# Swapping residues in an antibody against a NarL/FixJ regulator

The target is a DNA-binding NarL/FixJ family response regulator from Actinomycetes, possibly a single domain of it.

Target sequence: MAYALGERTAHPDELDGECLTKREREIAVLVGEGLSNRDIAAELVISARTVETHVRHLMTKLGAGNRTQIATWVVATNG

Starting antibody Fv (heavy chain H: and light chain L:, each numbered sequentially; unprefixed residues are the target's): VH: QVQLVQSGAEVKKPGASVKVSCKASGYTFTNSDPVWVRQAPGQGLEWMGDLNVNIGLTFYSENFKGRVTMTRDTSTSTVYMELSSLRSEDTAVYYCARIRGEDYSIDHWGQGTLVTVSS VL: DIQMTQSPSSLSASVGDRVTITCQASQDIEFQLSWYQQKPGKAPKLLIYYADKLADGVPSRFSGSGSGQDYTLTISSLQPEDFATYYCLQSLYSPSTFGQGTKLEIK

Here is the predicted structure of the unmutated complex.
Amino acid sequence: MAYALGERTAHPDELDGECLTKREREIAVLVGEGLSNRDIAAELVISARTVETHVRHLMTKLGAGNRTQIATWVVATNG
Amino acid sequence: QVQLVQSGAEVKKPGASVKVSCKASGYTFTNSDPVWVRQAPGQGLEWMGDLNVNIGLTFYSENFKGRVTMTRDTSTSTVYMELSSLRSEDTAVYYCARIRGEDYSIDHWGQGTLVTVSS
Amino acid sequence: DIQMTQSPSSLSASVGDRVTITCQASQDIEFQLSWYQQKPGKAPKLLIYYADKLADGVPSRFSGSGSGQDYTLTISSLQPEDFATYYCLQSLYSPSTFGQGTKLEIK
Repeated sequence: MAYALGERTAHPDELDGECLTKREREIAVLVGEGLSNRDIAAELVISARTVETHVRHLMTKLGAGNRTQIATWVVATNG
Repeated sequence: QVQLVQSGAEVKKPGASVKVSCKASGYTFTNSDPVWVRQAPGQGLEWMGDLNVNIGLTFYSENFKGRVTMTRDTSTSTVYMELSSLRSEDTAVYYCARIRGEDYSIDHWGQGTLVTVSS
Repeated sequence: DIQMTQSPSSLSASVGDRVTITCQASQDIEFQLSWYQQKPGKAPKLLIYYADKLADGVPSRFSGSGSGQDYTLTISSLQPEDFATYYCLQSLYSPSTFGQGTKLEIK
């Protein structure tokens, strides 16, 4: 997978998730970019299992049933 | 040994911009994210924002909305913080620092850069 | 934003005293609380991370405790070099937020 990486800004108030942690916000953005858990783990220098845990918590907080719904939410809230 | 070496003190007029640099050494630059924290004279610490070095993702404090920009140059292991539309209350020591990966605590600090904004 | 309230704002103590400083978060921060020491003219120094983990090179008289919204830094026997300003930082939520600081002075 190839796409341009550039500067991104995550906004603390863009979510009914004043409940989202900083790590969850980072992961949501990267999910919205189409990265796999392994790719996210490499980018954030954390384990893939840690990413998996955050994605699960993120799905719960957003009411999302899958990664596509997370990505849709990111697009709808961040532009 | 981890080192974060910042550019020298700056004197600016209101309305100008300042760009502070922070050169990292002693660790793999892409394994830790920088953070910028400032401290006005006699005041406490104020978090400004942080930058994921690998992907360029930034988080900014709303207190600086639209005035702060954080960038990096991985080829020189250097991060930058630019603050625009300077005001007298922006007079402070500006620290770059390094975040621990799992908990975002700050395990190493640069020496600080005094920015004085005066007419 | 998460508000971090430190108590006390300032404190006078004697060498050998046991000192406690508290930090209260406006919501649960799940142990993502760190403590920093700053001496005049110097950058802050990490003492405690993840609520109760001692940073490398920090003397064992420093300890951290707490959970949820309430966290404590303890210095078990105060030494002359411990007179400084102390800050807590929550780093679970963006923006990360510091407490206002606690100035520890020699009596």

Every structure and binding outcome here comes from prediction, and nothing was measured.

## Mutant 1

Quick sanity check on H:T58→S: gain, loss, or wash?

Result: A predicted loss. In CDR-H2, the threonine hydrogen-bonds with R8, T9 and A10, largely through backbone. The serine mutant has no reliable pose, so the missing methyl group may help hold this stretch in shape.

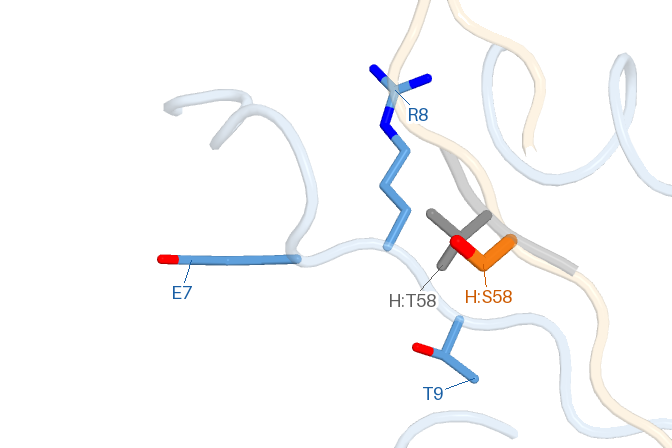
H:T58→S near E7, R8 and T9, with the old side chain gray, the new one orange and target residues blue. Here and below, any dashes link polar atoms that lie close in one sampled model; the description keeps to bonds found in a majority of the models.

## Mutant 2

Does combining H:I55→L, H:Y104→F, L:L92→Y and L:P95→T outperform the best design so far at binding?

Result: No, it is predicted to underperform. Originally H:I55 rests against L30 and E43, H:Y104 hydrogen-bonds to R23 and E26, L:L92 touches T21, and L:P95 has no lasting contact. The mutant cannot be placed with confidence. Losing the tyrosine hydroxyl may matter, but no swap is isolated.

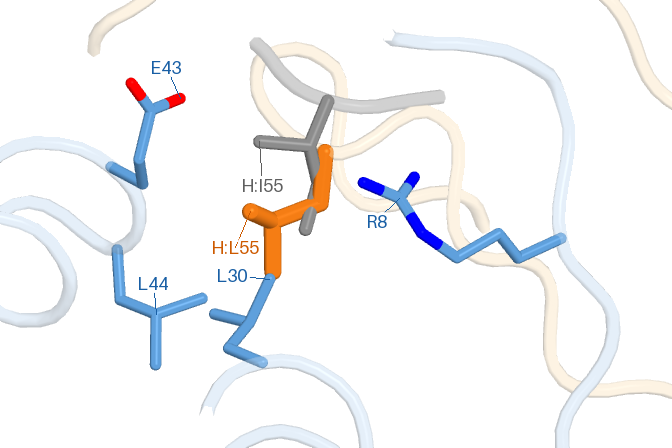
H:I55→L laid onto the earlier pose, near R8, L30, E43 and L44.

## Mutant 3

With H:L57→V, is binding tightened or loosened?

Result: Seemingly neither, in the model. The leucine reaches R8, E26 and V29, while the shorter valine keeps only V29. The antibody shifts, losing hydrogen bonds to R23 but gaining contacts with E26, V29 and T77 through other residues, which may balance out. The leucine stays.

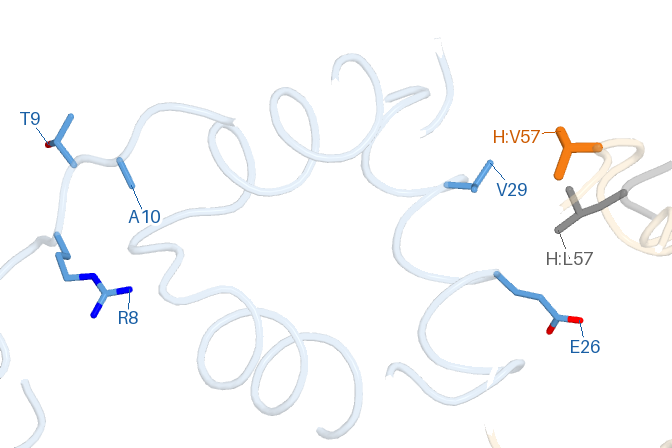
H:L57→V near R8, E26 and V29.

## Mutant 4

Quick check on L:L92→I: gain, loss, or wash?

Result: A predicted wash. Both isomers lie against T21 from CDR-L3 and share a backbone hydrogen bond with K22. The pose moves, trading a C19 contact for one with V45. The leucine is retained.

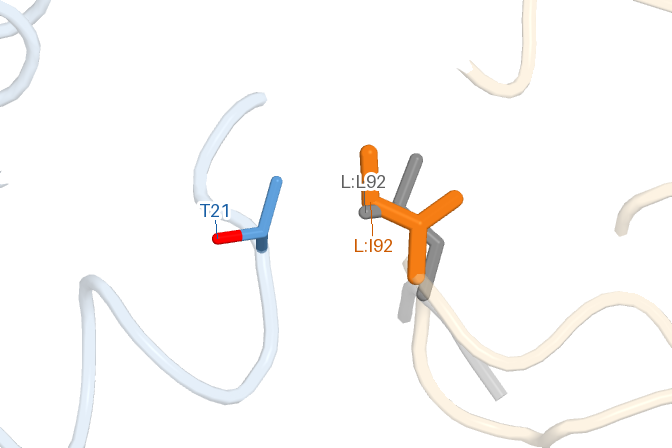
L:L92→I beside T21.

## Mutant 5

Do H:N31→L, H:N52→G, H:E102→R and L:Y93→R together beat the best design so far?

Result: No, predicted binding is worse. The heavy-chain positions have little or no contact beforehand, whereas L:Y93 covers the loop at C19, L20 and T21. No dependable pose emerges afterwards. Adding arginines near a patch bearing K22 and R23 could be unfavorable, though any of the swaps may be responsible.

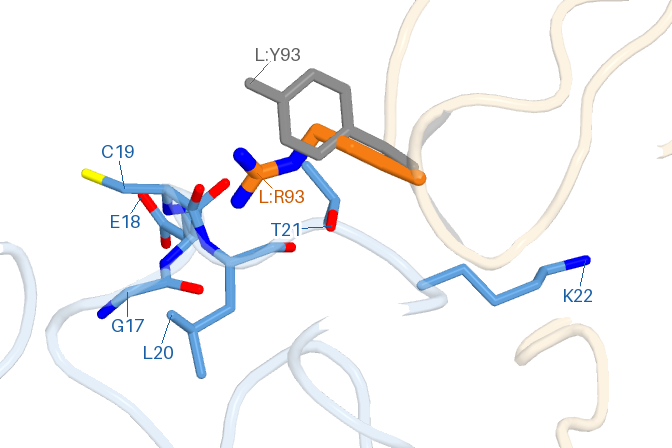
L:Y93→R laid onto the earlier pose, near C19, L20, T21 and K22.

## Mutant 6

Does L:S94→V tighten or loosen binding?

Result: Tightened, by the look of the prediction. This CDR-L3 position touches K22 before and after, and the pose adjusts. Valine probably offers a better nonpolar surface to the lysine's hydrocarbon stem. The swap is carried forward.

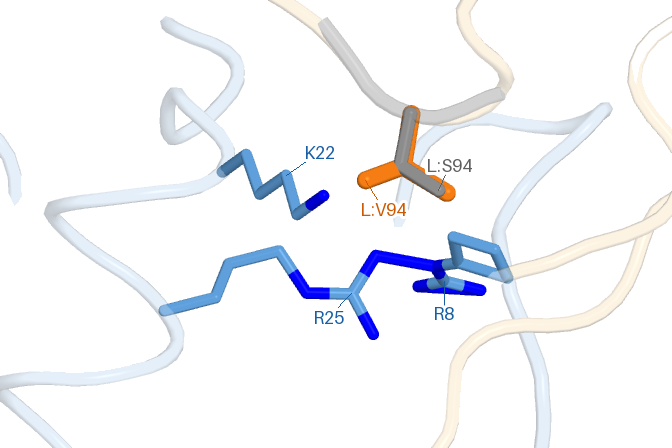
L:S94→V near R8, K22 and R25, with the old binder laid onto the new pose.

## Mutant 7

Quick check on H:Y104→Q, L:L92→H, L:Y93→Q and L:V94→Q: gain, loss, or wash?

Result: A computed loss. H:Q104 keeps K22 but gives up the tyrosine's bonds to R23 and E26. L:H92 only grazes the target, and L:Q93 retains just C19. L:Q94 adds a hydrogen bond to R25, and K22's salt bridge moves from H:D50 to H:D33. Collectively, these polar replacements seem to sacrifice too much close fit.

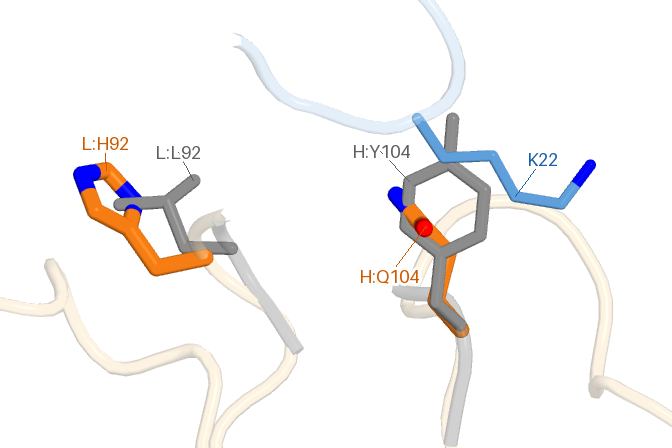
H:Y104→Q and L:L92→H around K22, with the old binder laid onto the new pose.

## Mutant 8

Does H:F59→H outperform the best design so far?

Result: No, it underperforms in the model. The CDR-H2 phenylalanine lies across K22, R25 and E26 on a target helix. Histidine loses R25, and H:Y104 stops resting against E26. A smaller, more polar ring probably covers these side-chain stems less well.

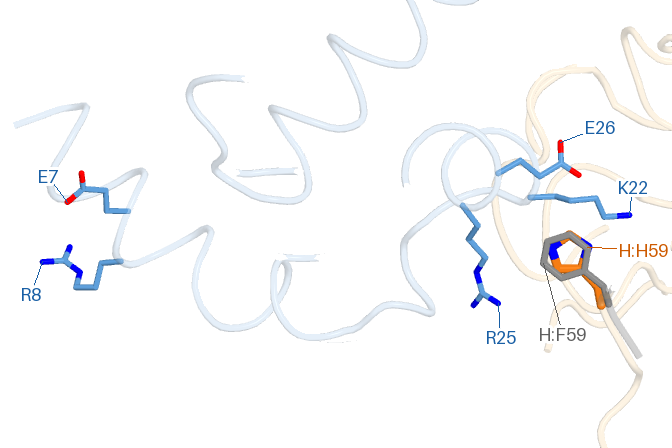
H:F59→H near K22, R25 and E26.

## Mutant 9

With H:F59→L, is binding tightened or loosened?

Result: Loosened, the prediction suggests. Leucine keeps K22 and R25 but misses E26. In the shifted pose, L:S96 gains a hydrogen bond to K22, while CDR-H3 loses its bonds to R23. Nonpolar character alone appears insufficient.

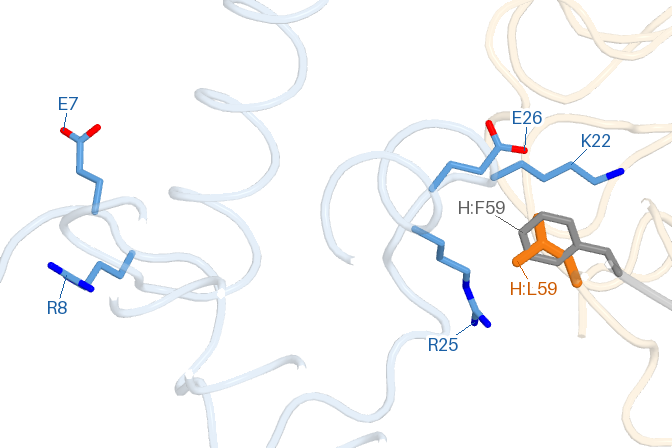
H:F59→L near K22, R25 and E26.

## Mutant 10

Quick check on H:F59→V: gain, loss, or wash?

Result: A large predicted loss, with no trustworthy pose. Valine is presumably too short to span K22, R25 and E26. Taken together, the swaps here point to a need for a broad, nonpolar ring.

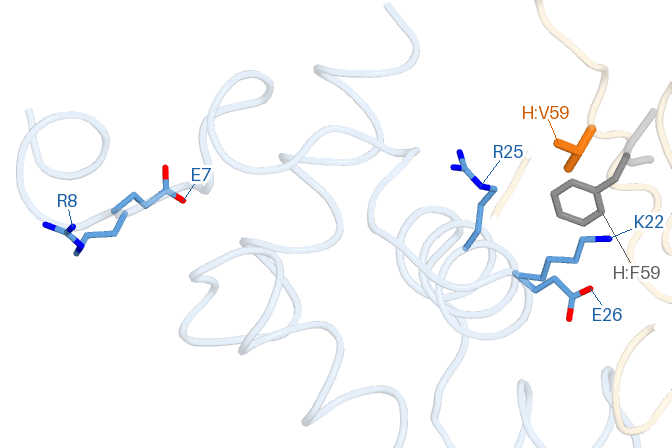
H:F59→V near K22, R25 and E26.

## Mutant 11

Does H:D33→S outperform the best design so far?

Result: Yes, it is predicted to. The CDR-H1 aspartate sits near E26, which is also negative. Serine makes no stable contact, so the benefit likely comes from relieving repulsion. The pose also shifts, and H:N54 gains a hydrogen bond to E43. The serine joins L:V94 in the design.

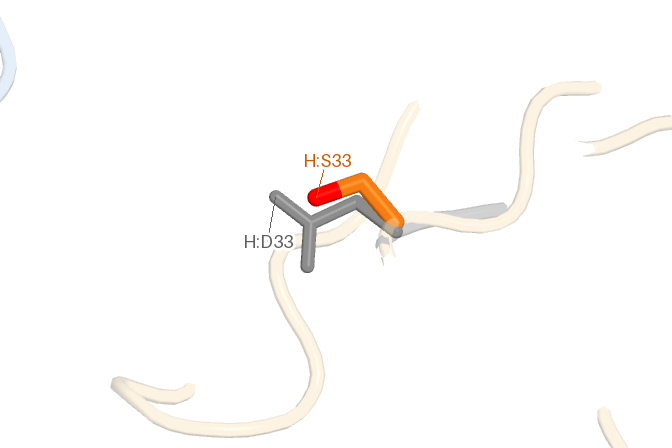
H:D33→S, with the old binder laid onto the new pose and no target residue close enough to draw.

## Mutant 12

With H:P34→I, H:L57→K, H:G101→L and L:S96→D, is binding tightened or loosened?

Result: Tightened, according to the model. H:K57 exchanges the leucine's contacts with R8, T9 and E26 for V29 and hydrogen bonds to the backbone of N78 and G79, despite nearing the positive R25. In CDR-H3, H:L101 keeps the backbone bond to R23 and adds nonpolar contact with L44 and V45. L:D96 forms a salt bridge with K22, where serine had no regular partner. Position H:34 has no persistent contact either way. All four are carried forward, and this mutant cannot divide the credit among them.

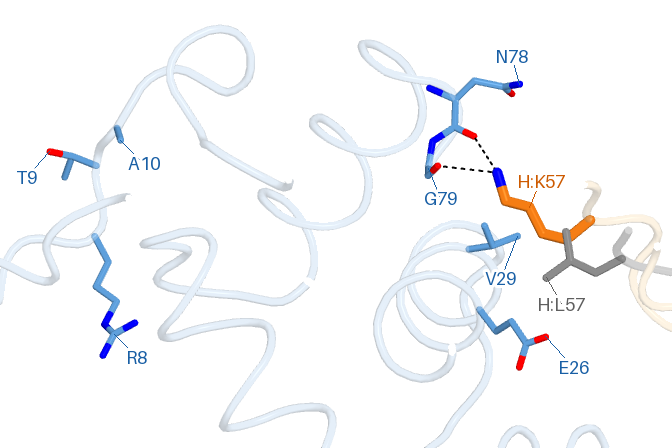
H:L57→K near R8, E26, V29, N78 and G79.

## Mutant 13

Quick check on H:N54→K: gain, loss, or wash?

Result: A computed wash. The CDR-H2 asparagine hydrogen-bonds to E43. Lysine merely leans against it, without the salt bridge their opposite charges might suggest. The asparagine stays.

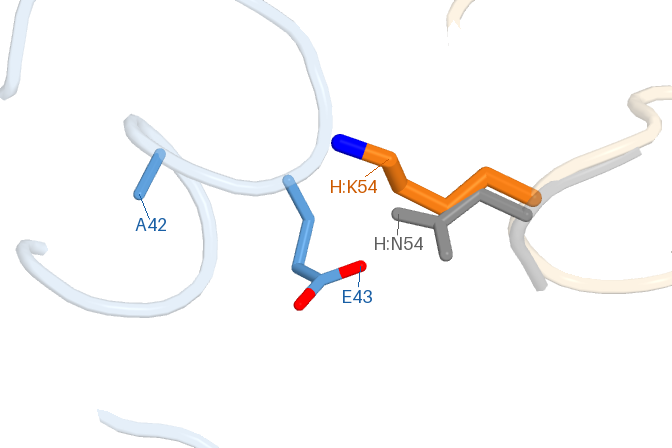
H:N54→K near A42 and E43.

## Mutant 14

Does L:L92→V outperform the best design so far?

Result: No, it is expected to underperform. Valine preserves the T21 contact and K22 backbone bond, so local contacts do not explain this. Farther away, CDR-H3 loses V45 and some contact with E26, while CDR-H2 gains contacts with E26 and L44. Since isoleucine was tolerated earlier, size may matter.

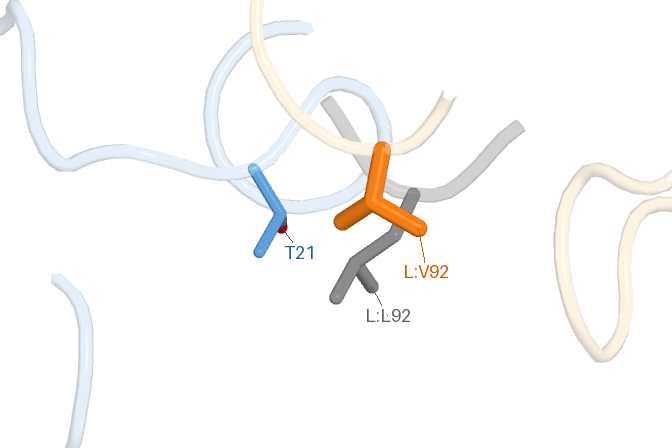
L:L92→V beside T21.

## Mutant 15

With H:K57→S, is binding tightened or loosened?

Result: Loosened, judging by the prediction. Serine only brushes V29 and loses the bonds to N78 and G79, and H:L101 slips off V45. The lysine's reach seems worth the cost of sitting near R25.

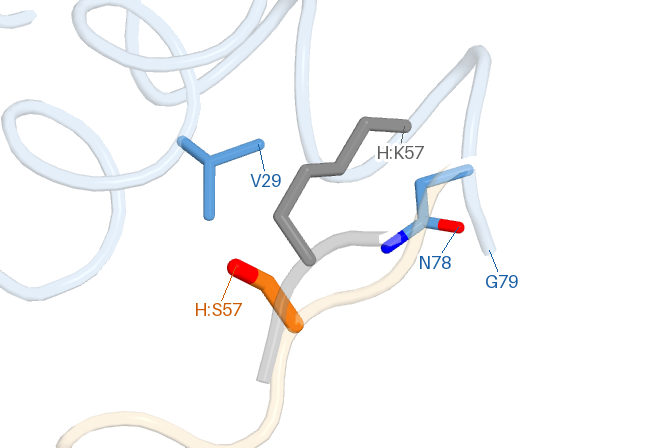
H:K57→S near V29, N78 and G79.

## Mutant 16

Quick check on H:K57→L, H:L101→G, H:Y104→N and L:V94→S: gain, loss, or wash?

Result: A large predicted loss, leaving no credible pose. Three swaps restore starting residues, removing side chains that meet N78 and G79, L44 and V45, and K22. The fourth removes the tyrosine spanning K22, R23 and E26. Their separate costs are unknown.

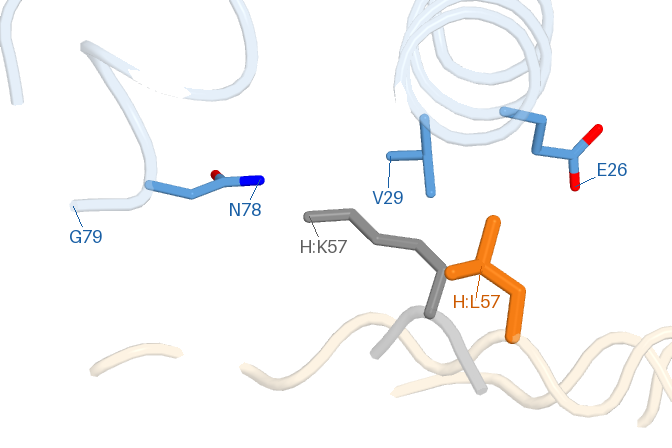
H:K57→L near E26, V29, N78 and G79.

## Mutant 17

Does L:D96→N outperform the best design so far?

Result: No, predicted binding is far worse, and the pose becomes uncertain. Asparagine is similar in size but lacks the charge for the K22 salt bridge. Earlier designs managed with serine here, so the reliance on charge may be specific to this remodelled interface.

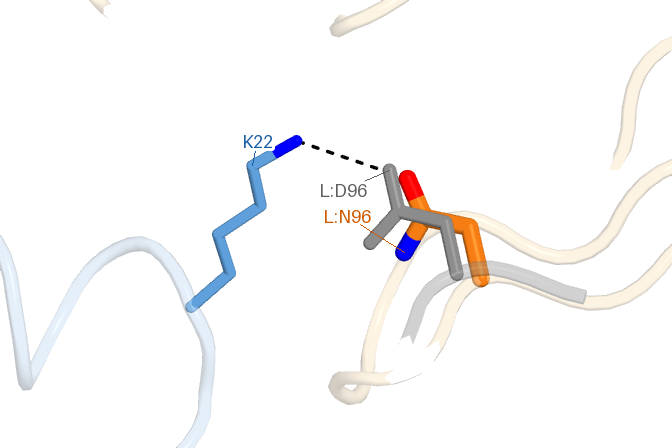
L:D96→N beside K22.

## What does this target want from a binder?

The best design overall is mutant 12, which carries H:D33→S, H:P34→I, H:L57→K, H:G101→L, L:S94→V and L:S96→D. It is predicted to bind far better than the start, with a confidently modelled interface.

Final sequence: VH: QVQLVQSGAEVKKPGASVKVSCKASGYTFTNSSIVWVRQAPGQGLEWMGDLNVNIGKTFYSENFKGRVTMTRDTSTSTVYMELSSLRSEDTAVYYCARIRLEDYSIDHWGQGTLVTVSS VL: DIQMTQSPSSLSASVGDRVTITCQASQDIEFQLSWYQQKPGKAPKLLIYYADKLADGVPSRFSGSGSGQDYTLTISSLQPEDFATYYCLQSLYVPDTFGQGTKLEIK

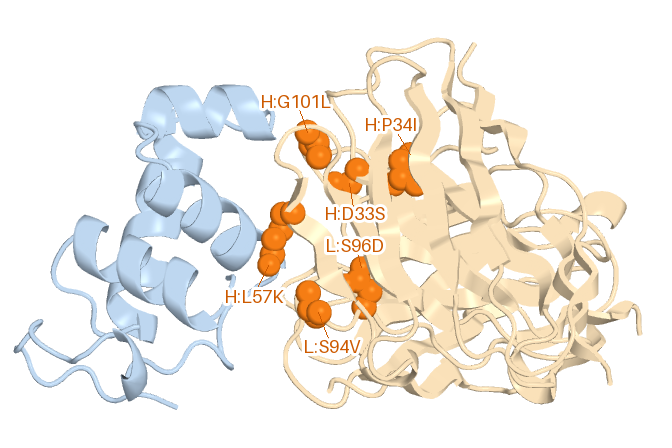
The final complex, with the target pale blue, the binder pale orange and side chains that differ from the start as orange spheres.

The predictions favor surrounding K22. Acidic H:D50 and L:D96 pair with its charge, while L:V94, H:F59 and H:Y104 lie against it. The two aromatics also extend along the helix, H:F59 to R25 and E26, and H:Y104 to R23 and E26, where it hydrogen-bonds.

Around that center, the models favor leucine or a similarly sized residue at L:92 against T21, and a long lysine at H:57 reaching N78 and G79. H:L101 covers L44 and V45, and L:Y93 covers L20 and T21, although neither is tested alone.

They disfavor an acid at H:33 near E26, a smaller side chain at H:59, serine at H:57 or H:58, and neutralizing L:D96 in the final design.